The target was the bacterial tRNA (N6-threonylcarbamoyladenosine(37)-N6)-methyltransferase TrmO.

Target sequence: MTGPLRLTPVGVVRSPYKEPADLPPPAFAPRGFFERSTGTIEVRPEYAPALDRLEEYSHIVVLFQFHKAGPAKLKAVPPGETRERGIFATRSPHRPNPVGMTVLRLLRRDGAVLEVSGLDLVDGTPVLDIKPYTRRDRKSRIRTPGGPKSGRPAR

Starting minibinder: GLTIQERLSLAERQLAELVRRGKMSEKTARNVASFLQRRAAVKKPNPAVFDPFIQFLKDELAK

Predicted starting complex, target first:
């Protein structure tokens, strides 16, 4: 039952960032910096009807391809750490399926062109899917290594 | 427009002023400056790396 998985990009990012190094890592960007970072997603014309009423949401989840990712690894040492984690416990692009996720602010829609901010993607990044960002996506009281202490009972 | 070095100098002055006013920690300012300095030193620096920082820092100073 498991035939080949095929994903056809639905659009492409247009941004002023030409390569990954043009994007500051989060630790090197002040809070709120990316809110000024704008660009567009050009959705393929055949998918334009799928964008109807998307602009009713202020934010969207964008699934994209790390199209410049290197060979897949099953483990990596995350930035700022000294020990390996399994690749799925990281955000590394060098993963079996180089799919990334970011949340962007949707400023406006002009047909098949989405104007966005919070842009942290290089120019030419293939867009695989777009979803509205909703309360289901915003969790509170999460535990992250090195983050706020988690004292809450079982989830 | 501005050269890359003029952009870097402007951003560094903006960062220093935010630190002086207590609106940015020295650690944050050092991290931003370090990133911009490294990008200014590449063979073909991209102005788009600097201009959003300059605008962001300008806006923070105006608050």
């Amino acid at each position: 039952m498991t035939g080949p998985l095929r994903l056809t990009p639905v659009g492409v990012v247009r941004s002023p960032y030409k390569e990954p190094a043009d994007l500051p890592p989060p630790a090197f960007a002040p809070r709120g910096f990316f809110e000024r970072s704008t660009g567009t997603i050009e959705v393929r014309p055949e998918y334009a009807p799928a964008l109807d009423r998307l602009e009713e949401y202020s934010h969207i989840v964008v699934l994209f391809q790390f199209h410049k990712a290197g060979p897949a690894k099953l483990k990596a040492v995350p930035p700022g750490e000294t020990r390996e984690r399994g690749i799925f416990a990281t955000r590394s692009p060098h993963r079996p399926n180089p799919v990334g996720m970011t949340v962007l602010r949707l400023l406006r829609r002009d047909g098949a062109v989405l104007e966005v901010s919070g842009l942290d993607l290089v120019d030419g990044t293939p867009v695989l899917d777009i979803k509205p960002y909703t309360r289901r996506d915003r969790k509170s009281r999460i535990r992250t290594p090195g983050g706020p202490k988690s004292g809450r009972p079982a989830r | 427009g501005l050269t890359i070095q003029e952009r870097l100098s402007l951003a560094e002055r903006q960062l220093a002023e935010l630190v002086r006013r207590g609106k940015m920690s020295e650690k944050t300012a050092r991290n931003v400056a370090s990133f911009l300095q490294r990008r200014a030193a590449v063979k073909k620096p991209n102005p788009a790396v600097f201009d959003p920082f300059i605008q962001f820092l300008k806006d923070e100073l105006a608050k």

Every structure and binding outcome here came from computation, with nothing measured at the bench.

The first design combined T28→F and V49→Y. The binder's T28, in helix 2, grazed target P30, while V49, in helix 3, rested against target D22. The pair was expected to weaken the complex severely. The binder could not be placed reliably on the target. One or both aromatic rings may have been too bulky, and the starting design remained the current lead.

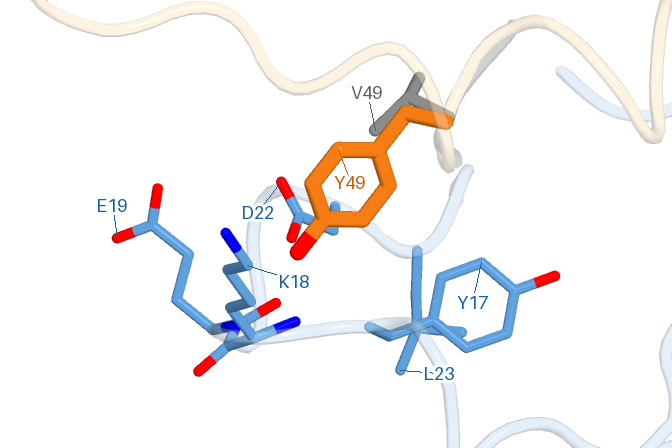
V49→Y laid onto the earlier pose near target Y17, E19 and D22, with the old side chain gray, the new one orange and the target's residues blue. Each close-up shows one of several predicted models, with close polar atoms joined by dashes; only those that persist from model to model count as bonds in the text.

Next came R38→K in helix 2, where the arginine only brushed target F28. For this variant, the interface was predicted to bind no differently. Lysine found no lasting partner, and the binder's N31 and F35 each lost a contact. Position 38 seemed to contribute little, and the replacement was not kept.

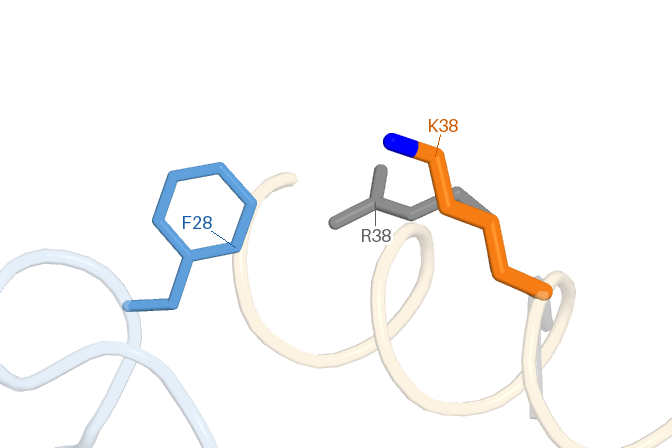
R38→K beside target F28.

V32→I added one carbon to a helix 2 side chain that lay against target P30. Versus the current lead, it was modelled as binding about equally well. Isoleucine met the same proline, while the binder's N31 lost its hydrogen bond to the backbone of target A27. The extra carbon reached nothing new, so valine stayed.

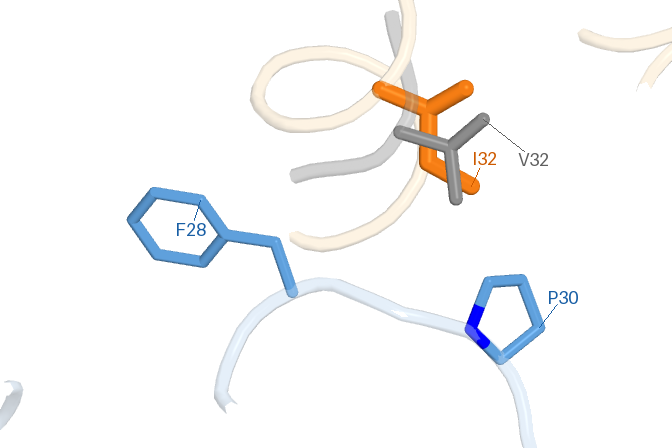
V32→I with target F28 and P30.

Another design paired N31→R with F56→I. Besides its backbone hydrogen bond, the binder's N31 touched target F28, while F56, in helix 3, covered target P30, G32, F33 and R36. Applied together, the replacements were predicted to be detrimental. Arginine kept the F28 contact without the hydrogen bond, and isoleucine reached all four of phenylalanine's partners. The contacts did not settle which was responsible, and both were dropped.

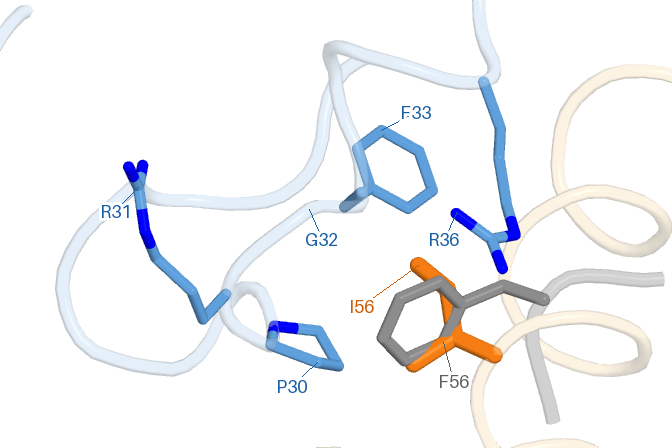
F56→I among target P30, G32, F33 and R36.

A48→Y and F56→N both altered helix 3, where the small alanine sat against target P16 and the phenylalanine spanned the patch from target P30 to R36. The computed verdict was far worse, with no dependable bound structure. Tyrosine may have crowded P16, or polar asparagine may have been a poor match for the proline and phenyl rings of that patch. Neither was retained.

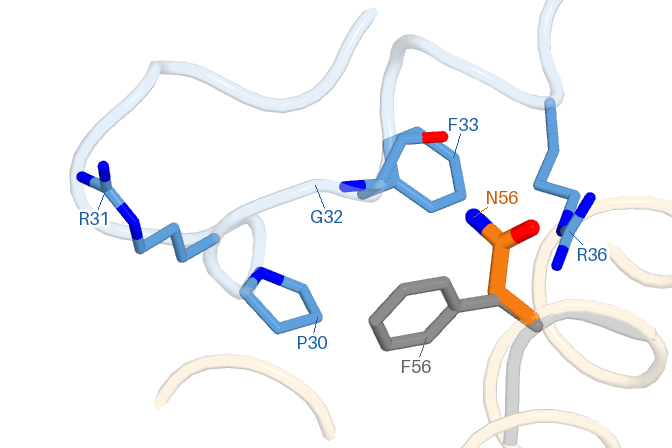
F56→N laid onto the earlier pose near target P30, G32, F33 and R36.

R38→Q came with F53→L. The binder's R38 was at the fringe of target F28, whereas F53, in helix 3, nestled among target P24, P30 and F33. The pair was expected to leave the complex about as strong as before. Glutamine made no stable contact and leucine kept only F33. The binder's N31 and F35 lost contacts, but its P52 gained target R36 and S37, and its Q55 also reached R36. Those gains may have offset the losses, and the current lead stood.

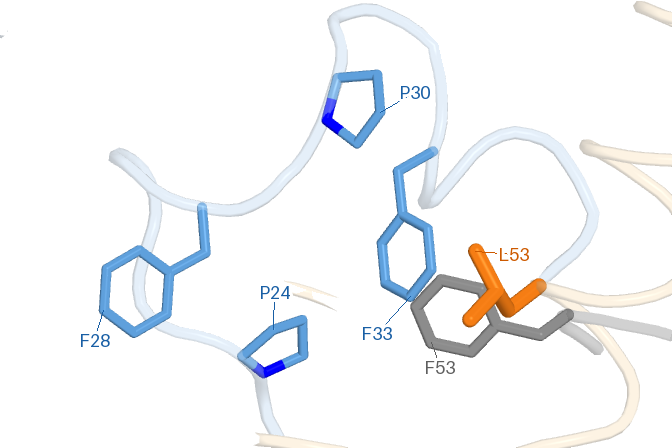
F53→L near target P24, P30 and F33.

The following design carried F35→H and N46→I. In helix 2, F35 lay across target L23, P24, P25 and F28. In the loop after that helix, N46 hydrogen-bonded to target D22 and the backbone of P16. For this variant, predicted binding was much worse, and no trustworthy arrangement of the complex emerged. Histidine put a more polar ring on a greasy surface, and isoleucine's side chain could not form hydrogen bonds. Either could have mattered, and both were discarded.

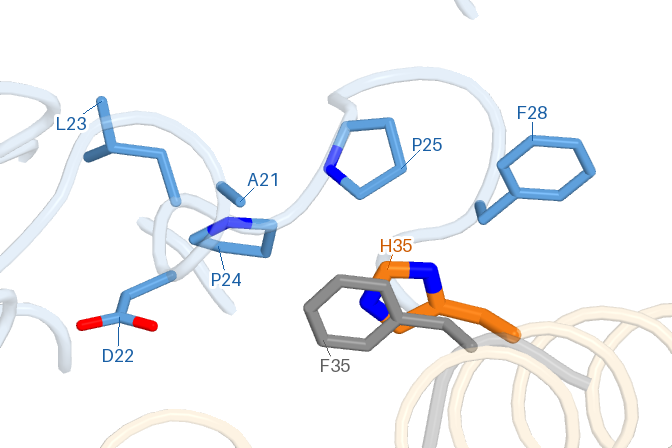
F35→H beside target L23, P24, P25 and F28.

N46→H replaced the same hydrogen-bonding asparagine, this time alongside D59→A, which removed a helix 3 aspartate that formed a salt bridge with target R36. Versus the current lead, the design was predicted to bind worse. Neither new residue held on to the target, and the binder's R39 lost its hydrogen bond to the backbone of target A21. Giving up polar links at two separate sites probably explained the decline, and the design was set aside.

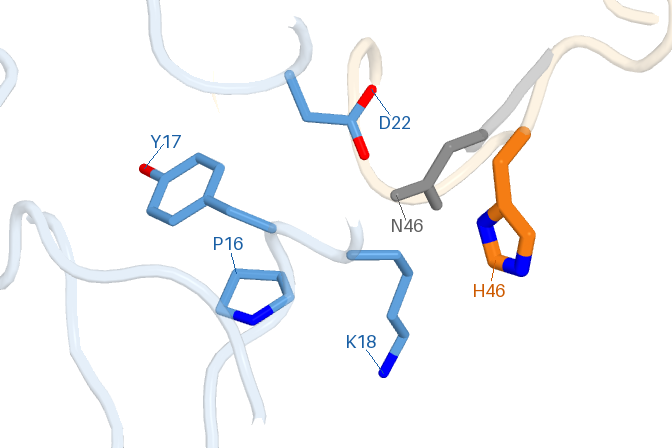
N46→H near target P16, K18 and D22.

D59→N was then tried alone, swapping the partner of target R36 for an uncharged residue of similar shape. The replacement was predicted to be detrimental to binding. Asparagine only skimmed R36, and the binder's N31 and F35 lost contacts with target A27 and F28, respectively. Those two losses had been tolerated before, which pointed to the missing negative charge as the likelier cause. Aspartate stayed.

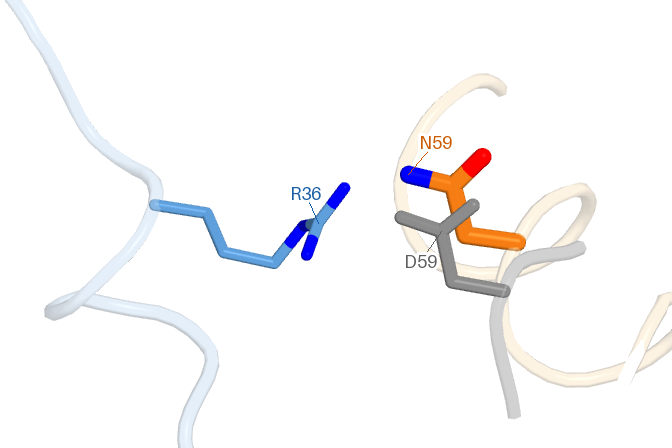
D59→N next to target R36.

N31→Q lengthened the helix 2 amide that touched target F28 and bonded to the backbone of A27. In a word, the prediction was neutral. Glutamine kept the F28 contact without the hydrogen bond, and the binder's D59 added a close contact with target R36. The bond to A27 again looked dispensable, but the replacement offered no reason to switch.

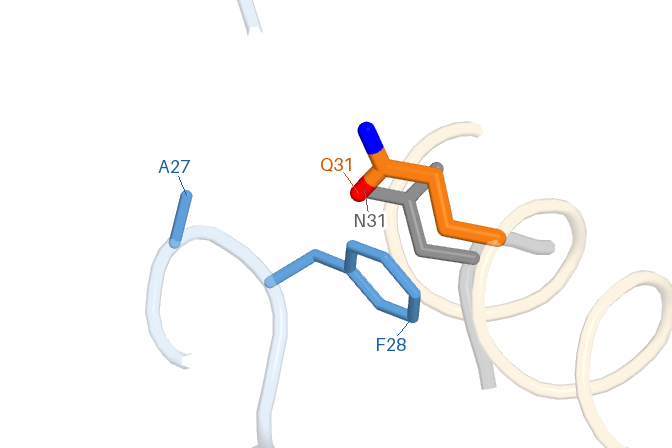
N31→Q with target A27 and F28.

V32→F and N46→L changed the valine on target P30 and the asparagine bonded to target P16 and D22. Together they were expected to weaken the complex. Phenylalanine reached both P24 and P30, but leucine made no lasting contact. In the binder's helix 3, A48 lost target P16, P52 traded F33 for P16, and F53 lost P30. The larger ring may have displaced its neighbors, or the loop may have missed its hydrogen bonds. Neither replacement went forward.

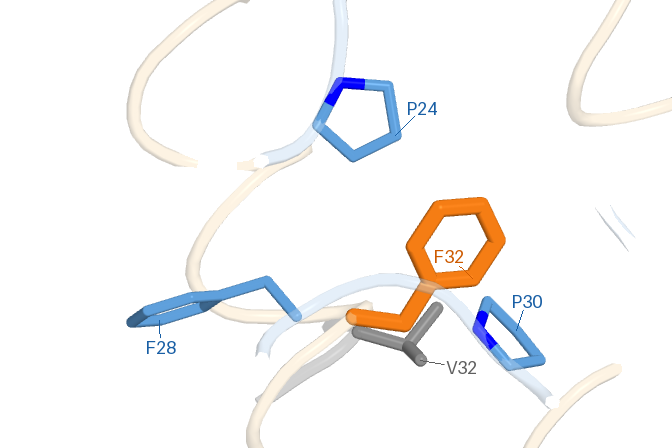
V32→F near target P24, F28 and P30.

V32→T was paired with L57→M, exchanging the valine against target P30 and a helix 3 leucine that had no regular contact with the target. For this variant, the interface was predicted to bind better. Threonine, shaped like valine but bearing a hydroxyl, hydrogen-bonded to the backbone of target F28. Methionine also stayed clear of the target, and the binder's D59 lost its salt bridge. The new hydrogen bond was a plausible source of the gain, although an indirect effect of methionine could not be excluded. This design became the current lead, carrying both replacements forward.

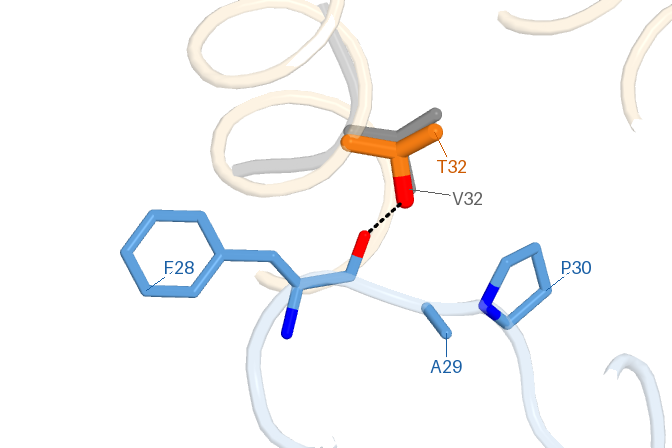
V32→T beside target F28, A29 and P30.

On that background, F53→V and D59→S shrank two helix 3 residues. F53 had contacted target P24, P30 and F33, while D59 now only grazed target R36. Versus the current lead, the design was modelled as binding worse. Serine hydrogen-bonded to R36, but valine kept only F33. The binder's P52 and Q55 gained contacts, while its M24 left target P30 and its N31 and T32 lost their backbone bonds. Valine may have filled the space too poorly, though serine's lack of charge could also have counted. Both were rejected.

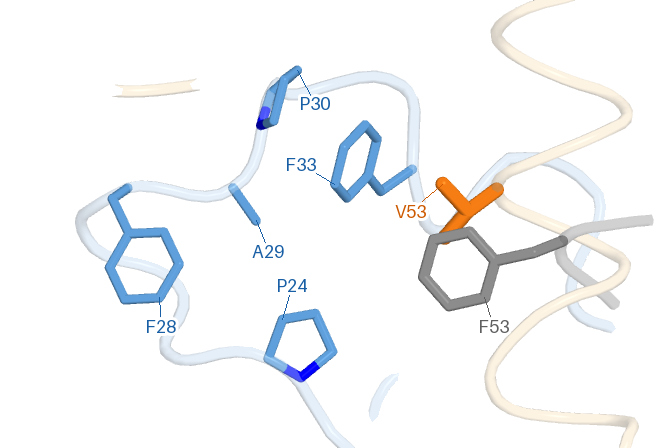
F53→V near target P24, P30 and F33.

P52→L replaced a helix 3 proline whose only partner was target F33. Applied to this binder, it was predicted to be beneficial. Leucine kept F33 and extended to target P16 and Y17, while the binder's F35 and N46 both settled against target D22. The longer hydrophobic side chain probably helped by bridging those three rings, and removing a proline may also have steadied the helix. The design became the current lead, with L52 joining T32 and M57.

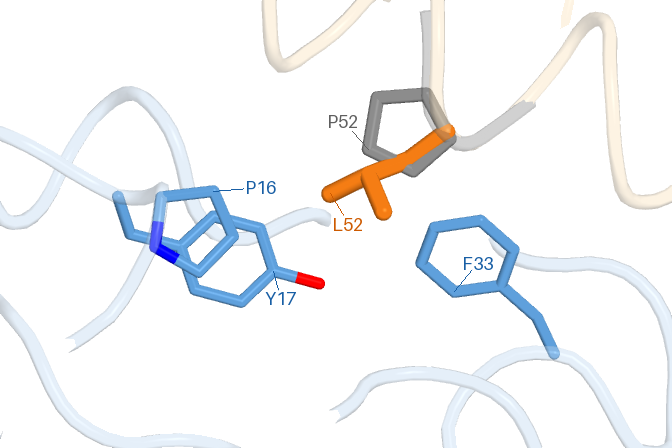
P52→L among target P16, Y17 and F33.

T28→Q altered the helix 2 threonine, which by now rested on target P30. The computed outcome was neutral. Glutamine preserved that contact and added a hydrogen bond to the backbone of target A27. An exposed hydrogen bond can be worth little more than the bonds to water it replaces, which may explain the lack of gain. Threonine stayed.

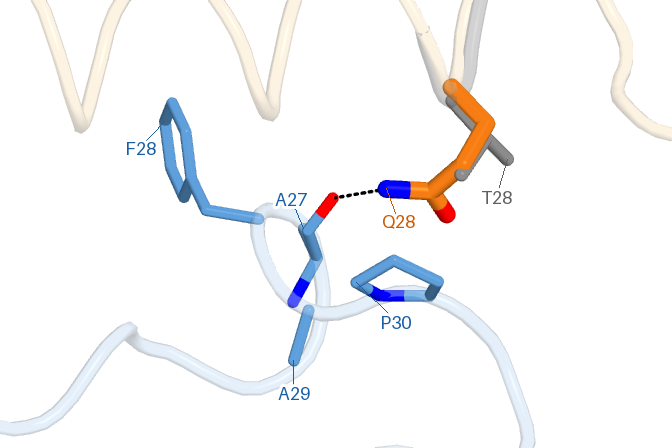
T28→Q with target A27 and P30.

F56→V trimmed the binder's ring that covered target P30, G32, F33 and R36. It was expected to leave the strength of the complex essentially unchanged. Valine kept all but G32. The binder's L52 shifted from target P16 and Y17 to R36 and S37, its M57 reached target P30, and its E60 lost a salt bridge with R36. Neighboring residues apparently compensated for the smaller side chain, and the current lead was retained.

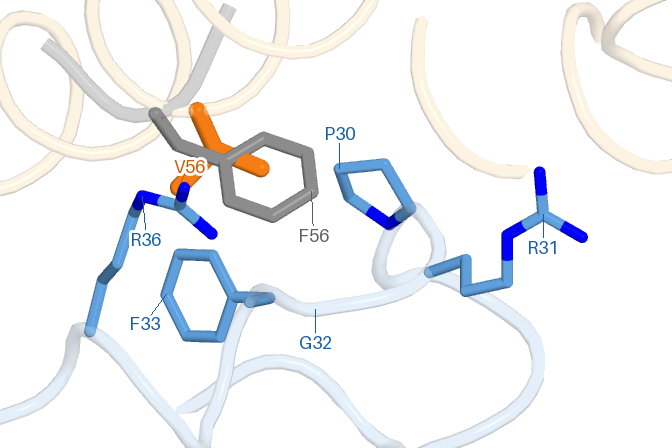
F56→V near target P30, G32, F33 and R36.

The best design overall carried V32→T, P52→L and L57→M. It was predicted to bind far better than the start, with a confidently modelled interface.

Final sequence: GLTIQERLSLAERQLAELVRRGKMSEKTARNTASFLQRRAAVKKPNPAVFDLFIQFMKDELAK

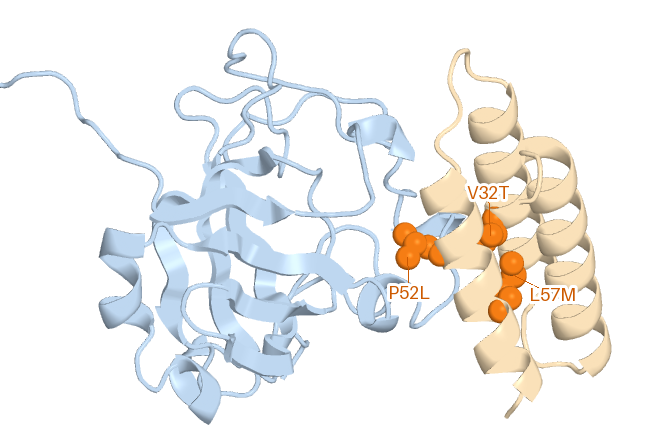
The final complex, with the target pale blue, the binder pale orange and the side chains that differ from the start as orange spheres.

For this target, the predictions favored hydrophobic coverage of its prolines and aromatic rings. The binder's F35 covered target L23, P24, P25 and F28, while its F53 and F56 shared target P30 and F33. Leucine at binder position 52 gave the only improvement traced to a single replacement. Aromatic rings were not always required, since valine was tolerated at 56, as was leucine at 53 in a paired design.

Around that surface, the predictions favored well-placed polar groups. These included a small hydroxyl-bearing residue at binder position 32, introduced together with M57, and asparagine at 46, where every design with a replacement fared worse. The binder's R39, never varied, paired with target E19 and D22. Target R36 appeared to prefer acidic neighbors, with the binder's E60 supplying the final salt bridge, although its K63 left a like charge nearby. Binder positions 28, 31 and 38 accepted conservative or similarly polar replacements without benefit.

The predictions argued against neutralizing the binder's D59. They also suggested avoiding bulky aromatics at binder positions 28, 32, 48 and 49 and polar residues at 35 and 56, though each of those warnings rested on a design with two replacements.